# Fitting a nanobody to a PepSY domain

A protein surface that mixes charged and oily side chains poses a chemical problem. Covering the oily groups is favorable, but covering a charged group strips away its water, a cost the binder must repay with a well-placed partner. The target here, a PepSY domain-containing protein or possibly one domain of it, offers such a surface to a nanobody.

Target sequence: MSFTHAANETSSIRTPAGQSLSLGDSYADMQSRMHLSPSSMITHELQEGKNRYLAMDYTYEVENMLYTITIVNDRVKKIEWLNTDQDMQTKITKQ

Starting nanobody: EVQLVESGGGVVQPGGSLRLSCVASRIDYILYVVAWYRQTPGNQRDWLATITLTGRTKYADSVKGRFTVSRDNAKNTVYLQMNSLRPEDTALYYCRDLKDDYWGQGTLVTVSS

In silico complex, binder last:
Amino acid sequence: MSFTHAANETSSIRTPAGQSLSLGDSYADMQSRMHLSPSSMITHELQEGKNRYLAMDYTYEVENMLYTITIVNDRVKKIEWLNTDQDMQTKITKQ
Amino acid sequence: EVQLVESGGGVVQPGGSLRLSCVASRIDYILYVVAWYRQTPGNQRDWLATITLTGRTKYADSVKGRFTVSRDNAKNTVYLQMNSLRPEDTALYYCRDLKDDYWGQGTLVTVSS
């Protein structure tokens, strides 16, 4: 059984600036609370049931943390985080 | 669905060099944080190196100084430059996308005379 490295999905985070960002917050809230420029912005299609939505992924790399905030219709739809160092230093011991 | 695709493996003499490449199967999938691993038969996959979107790198002690991970974001491609290759570097080499946990099929590197 391998240990997964996939990003963690959550409903809220404490941002690097020490503020709270949650699902449903606006794009403006994300900008002010992250308090830095994103490292990447990617547009993609998000499908929920029969509906398709235009989504924008904003990615922030801060030290060893990668945050990805997905915006749909000016609202935070998904928040993901990954600690890029945690599993890099450890051998995968189960396969 | 996304798969990673490694290339550049082959047979090389001890002391030689190879450069491996890693791309995504879909052109619209951005490689964010990519790690390289290798595996010999009957053993677990060993982590070798990681590179982040902004180019920050880390290496396993076993390859530090001999292997270099790099990326070309315009081509959405991650590379592993392997220098001073040794017979113990013979393995199947994989790239892995740490953001969404996608793997490639692997590319074989054989170091022998």

Residues are numbered sequentially along each chain, not by an antibody scheme. All structures are computed, and every binding outcome is a prediction drawn from a modeled interface, not a measurement.

Each trial makes one mutation in the running best. At first that is the starting nanobody, which the modeling cannot place reliably on the target.

## The CDR2 and CDR3 loops

Trial 1 changes L to D at position 53 in the binder's CDR2, where the leucine has no known contacts. Predicted affinity goes down. The placement stays uncertain, so no contact explains the cost of trading an oily side chain for an acid.

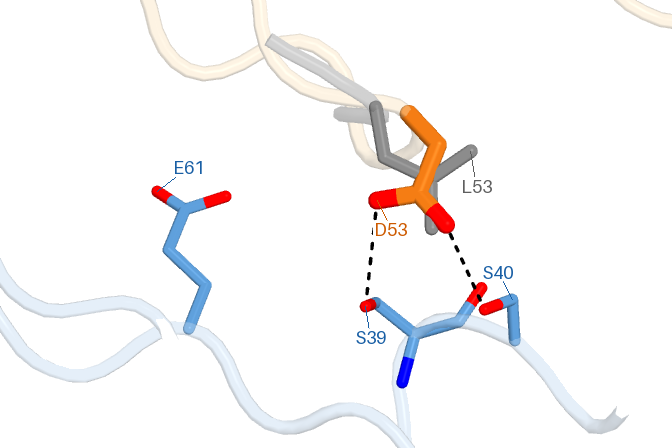
L to D at position 53 near target S39, S40 and E61, with the old side chain gray, the new one orange and target residues blue. The close-ups each come from a single predicted structure, whose polar contacts are dashed; the text goes by what most predictions agree on, which may be fewer bonds.

Trial 2 changes the same leucine, L to I at position 53. Next to the running best, the variant is predicted to bind about equally well. Isoleucine keeps the size and oily character, but the complex remains unresolved and the running best stays.

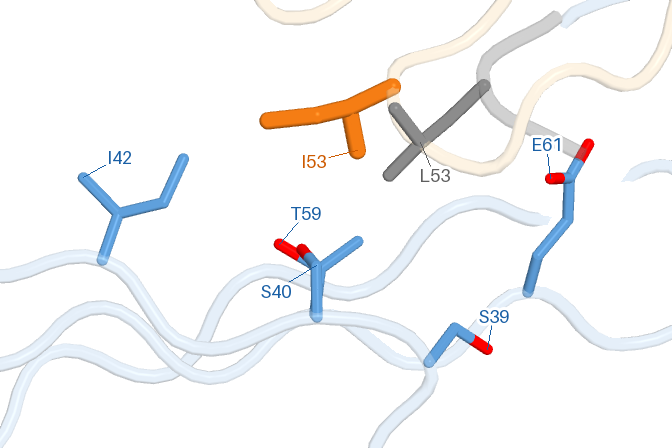
L to I at position 53, with target S39, S40, I42, T59 and E61.

Trial 3 changes K to V at position 99, a CDR3 lysine with no established partner. The mutation weakens the predicted association. Valine gives up both length and charge, and without a dependable structure the two cannot be separated.

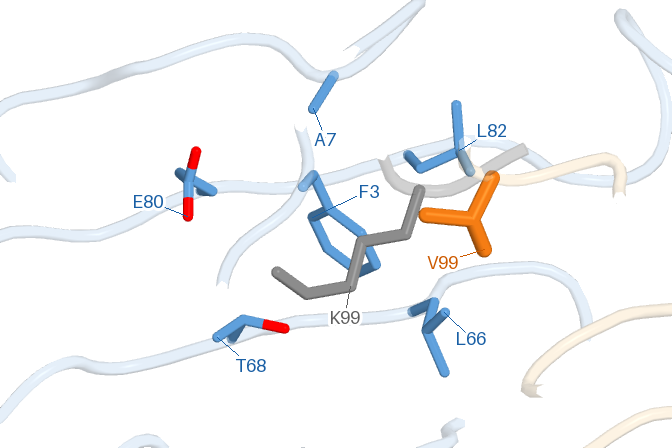
K to V at position 99, with target A7, L66, T68 and E80.

Trial 4 changes R to L at position 56 in CDR2, where the arginine's contacts are unknown. Predicted affinity falls. Leucine's side chain cannot form hydrogen bonds, though the uncertain model cannot confirm this as the cause.

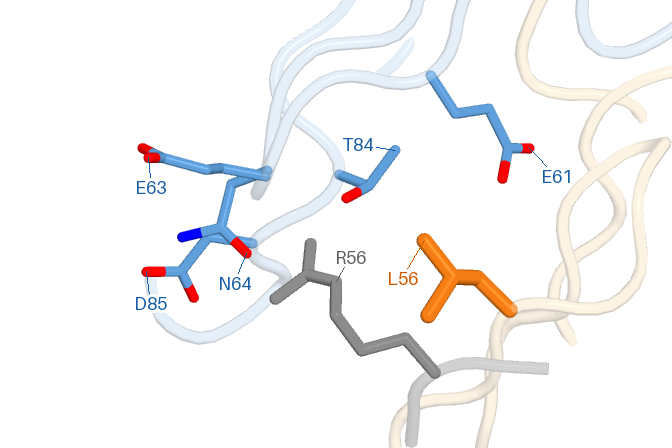
R to L at position 56, with target E61, E63 and N64.

Trial 5 returns to the CDR3 lysine, changing K to Y at position 99. The variant is expected to bind worse than the running best, and it has no reliable placement. A large aromatic ring, like the small valine, appears a poor substitute for lysine.

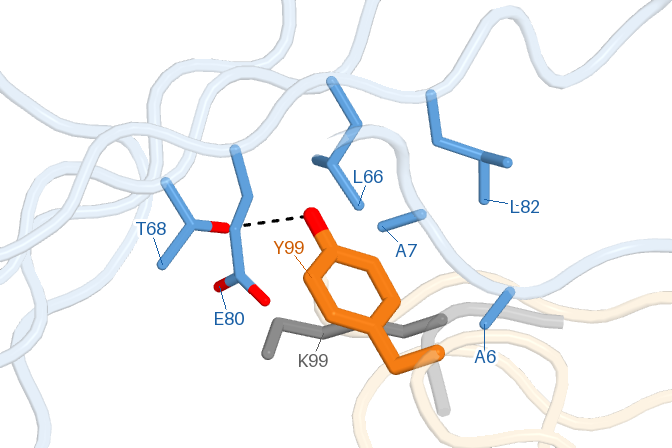
K to Y at position 99, with target L66, T68, E80 and L82.

Trial 6 changes K to W at position 58, a CDR2 lysine whose partners are undefined. The modeled association weakens. Tryptophan replaces a flexible cation with a rigid ring system, and no trustworthy contacts emerge.

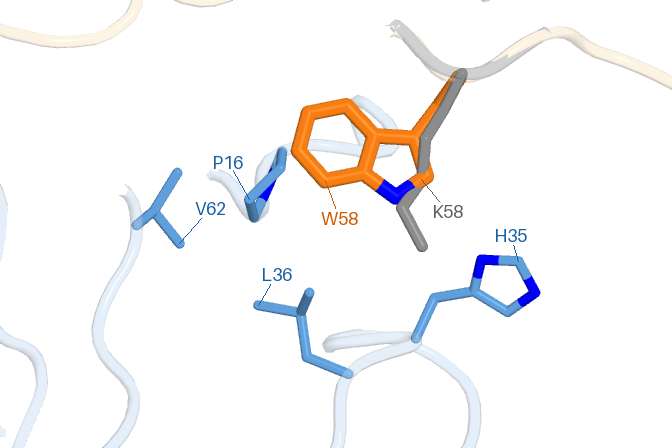
K to W at position 58, with the old binder laid onto the new pose near target P16, H35, L36 and V62.

Trial 7 changes D to R at position 101, a CDR3 aspartate with no assigned contacts. Predicted affinity drops. The charge reversal leaves the complex unresolved, so the reason is unclear.

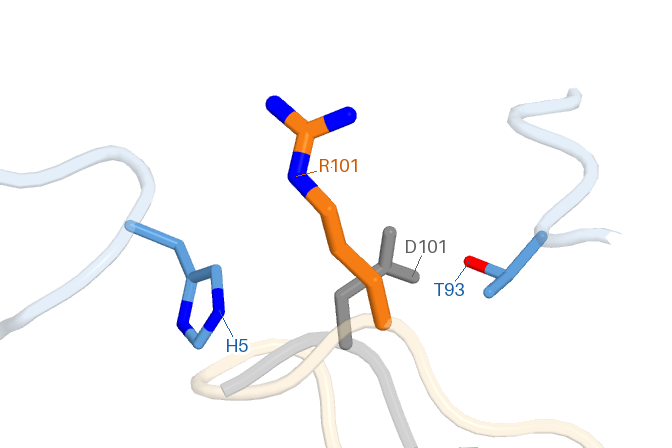
D to R at position 101, with the old binder laid onto the new pose near target H5 and T93.

## The far end of CDR2

Trial 8 changes K to V at position 58, where the lysine still has no defined partner. The variant is predicted to bind worse than the running best, again without a dependable placement. Like tryptophan, valine removes a positive charge, which may be the shared cost.

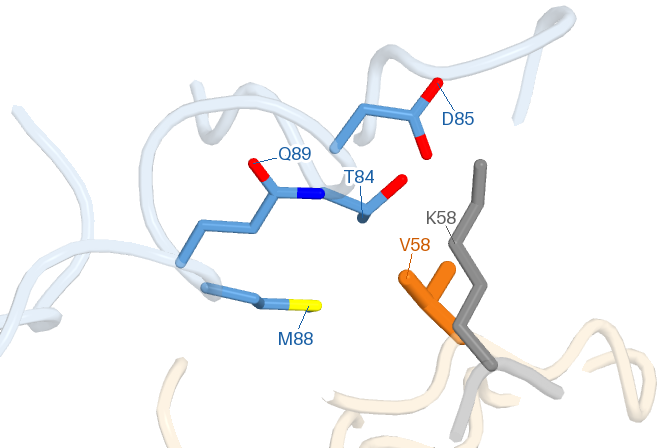
K to V at position 58, with target T84, D85, M88 and Q89.

Trial 9 changes that same lysine, K to R at position 58. The predicted association strengthens, and this variant becomes the running best. The complex now has a credible structure, in which binder R58 lies against D85 in a target helix and forms a salt bridge with it. Lysine is also positive, so charge alone is not the explanation. Arginine's longer reach and broad hydrogen-bonding tip probably suit this carboxylate better.

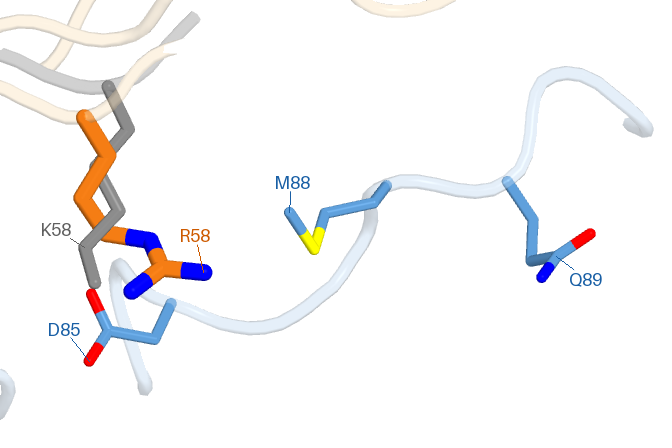
K to R at position 58, with target D85, M88 and Q89.

## The tip of CDR3

Trial 10 changes D to N at position 100, where the binder's aspartate sits close to another negative charge, target E80. Predicted affinity goes up, and the mutation is carried forward alongside R58. Binder N100 makes no lasting contact, but binder L53 gains one with target L66, and binder D101 with target A6. The likely benefit is relief of repulsion, since asparagine keeps aspartate's shape without its charge. A residue can therefore improve a design without gripping the target itself.

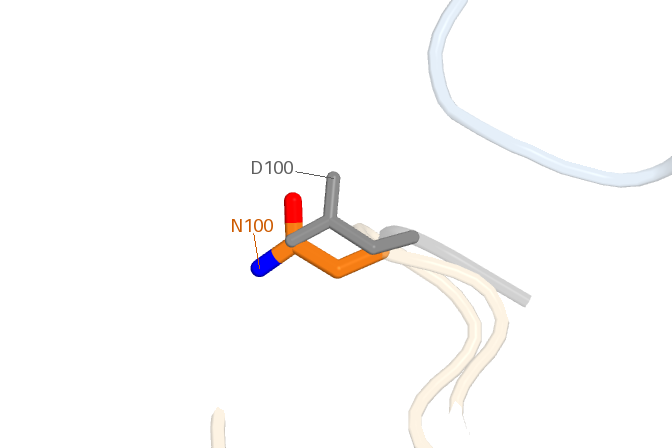
D to N at position 100, with no target residue close enough to be drawn.

Trial 11 changes D to L at position 101, where the aspartate rests against target H5 and A6. The variant is expected to bind far worse than the running best, and the reliable placement is lost. Since arginine also fares poorly here, a short polar side chain may help shape the loop, though the contacts do not show how.

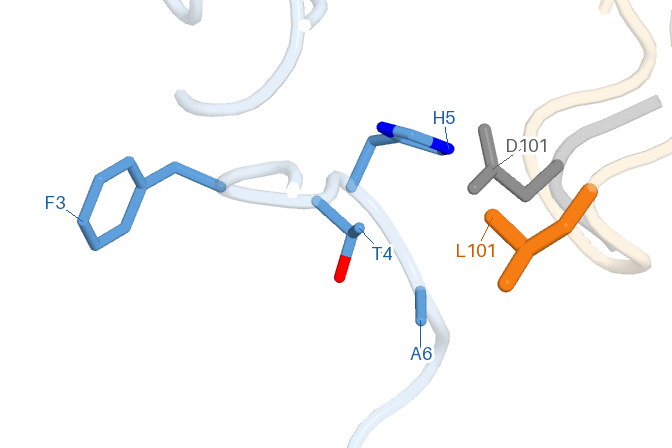
D to L at position 101, with target F3, T4, H5 and A6.

Trial 12 retests K to V at position 99 in the current running best. Here the lysine lies across target L66 and T68, and its backbone hydrogen-bonds to the backbone of target A7. The predicted association weakens greatly, and the binder's position becomes uncertain. Lysine's long, flexible chain probably fits this surface in a way that neither valine nor tyrosine can copy, and its charge may matter too.

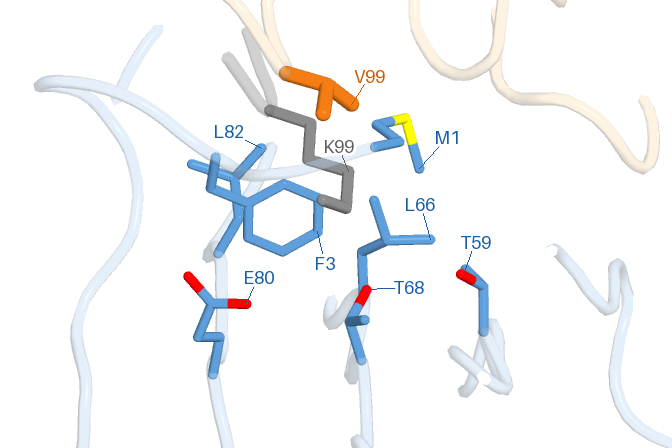
K to V at position 99, with target T59, L66, T68, E80 and L82.

## Across the target's strands and helix

Trial 13 changes L to H at position 53. The leucine nestles against target S39, T59 and L66, and its backbone hydrogen-bonds to target E61. Predicted affinity falls sharply. Histidine only grazes target S40 and E61, while binder V33 loses contact with target L82 and binder T52 with target T84. Together with the aspartate result, this suggests that the spot favors a nonpolar side chain.

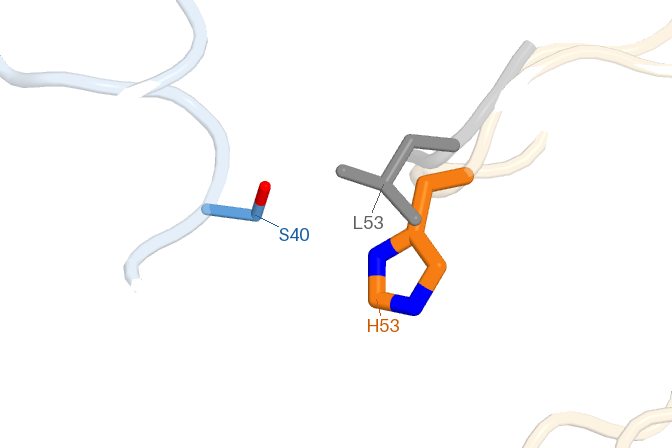
L to H at position 53, with the old binder laid onto the new pose near target S40.

Trial 14 changes L to S at position 98 in CDR3, where the leucine presses against target D87. The variant is predicted to bind far better and becomes the running best. Serine hydrogen-bonds to that aspartate, and binder A35, Y37 and W47 all gain contact with it, although binder R58 no longer lies as closely against target D85. Leucine probably crowds the carboxylate while offering no replacement for its water. The small hydroxyl side chain appears to supply both a partner and room for neighbors to close in.

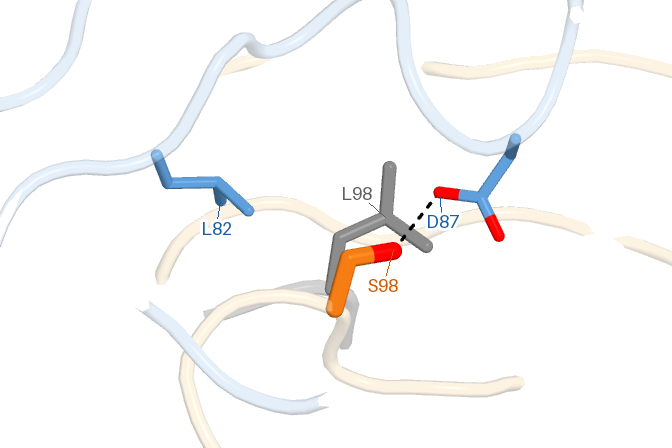
L to S at position 98, with target L82 and D87.

Trial 15 changes Y to W at position 32 in CDR1, where the tyrosine only brushes target I42 and T59. The modeled association weakens greatly. Tryptophan makes fuller contact with target I42, T59 and T68, and binder Q44 meets target K91. However, binder L53 loses both its backbone hydrogen bond to target E61 and its contact with target L66. The larger ring seems to gain local contact by displacing a more valuable anchor.

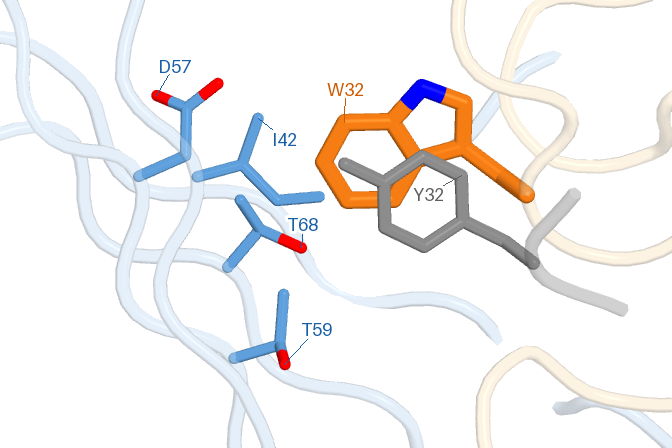
Y to W at position 32, with target I42, D57, T59 and T68.

Trial 16 retests L to I at position 53, with the leucine now seated against target S39, T59 and L66 and bonded through its backbone to target E61. Predicted affinity goes down. Isoleucine merely skims target S40. Binder Y32 gains contact with target I42, but binder V33 loses target T84, and binder T54 loses its backbone hydrogen bond to target E61. Branching next to the backbone probably spoils a close fit, which may explain why the same swap is neutral in the poorly placed starting design.

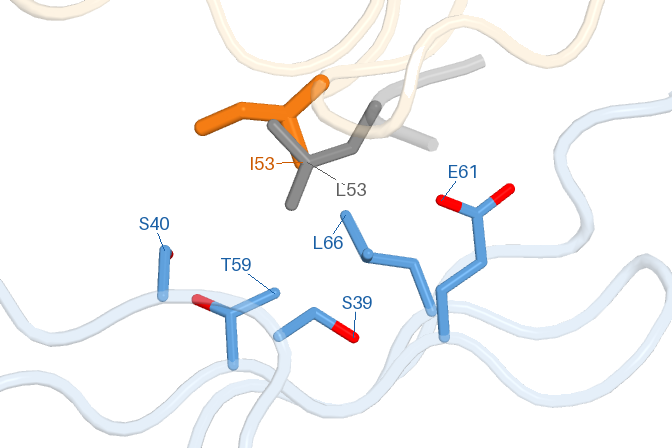
L to I at position 53, with target S39, S40, T59, E61 and L66.

Trial 17 changes S to T at position 98, where the serine hydrogen-bonds to target D87. The variant is expected to bind worse than the running best. Threonine makes only glancing contact with target H5, A6, A7, L82 and D87, and binder R96 loses its hydrogen bond to target T4. The extra methyl group probably keeps the hydroxyl out of position. As with leucine, added bulk seems unwelcome here.

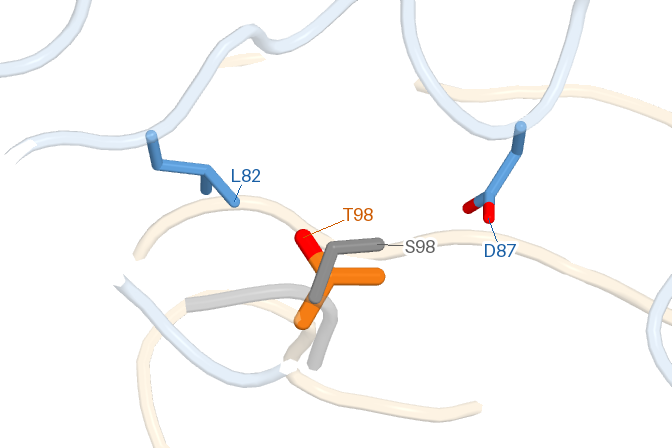
S to T at position 98, with target L82 and D87.

## The assembled interface

The best design overall carries three mutations: K to R at position 58, D to N at position 100 and L to S at position 98. It has a confidently modeled interface and is predicted to bind far better than the start.

Final nanobody: EVQLVESGGGVVQPGGSLRLSCVASRIDYILYVVAWYRQTPGNQRDWLATITLTGRTRYADSVKGRFTVSRDNAKNTVYLQMNSLRPEDTALYYCRDSKNDYWGQGTLVTVSS

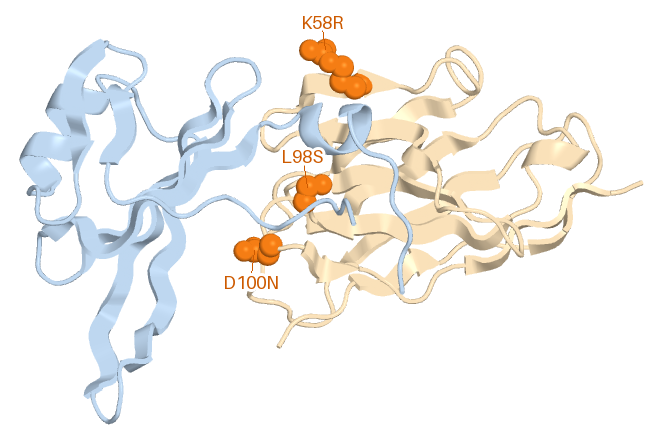
The whole final complex, with the target pale blue, the binder pale orange and the side chains that differ from the start as orange spheres.

The predictions favor a binder that gives the target's acids well-fitted partners. Target D87 accepts hydrogen bonds from binder S98 and framework Y37 and forms a salt bridge with binder R96, with binder A35 and W47 alongside. Target D85 pairs with binder R58, and target E80 with binder K99. In CDR2, T52, T54 and the backbone of L53 hydrogen-bond to target E61, while R56 bonds to the backbone of target E63.

Nonpolar contacts fill in between. Binder L53 covers target L66, binder I30 meets target I42, binder V33 meets target L82, and binder W47 meets target M88. Several of these supporting positions go unmutated, so their roles rest on the modeled structure alone.

Among the side chains tried, the predictions favor leucine at binder position 53, arginine at 56 and 58, serine at 98, lysine at 99, neutral asparagine at 100 and aspartate at 101. They disfavor an acid beside target E80, anything bulkier than serine at position 98, polar or beta-branched replacements at 53, and a larger ring at 32 that gains contact at the expense of CDR2.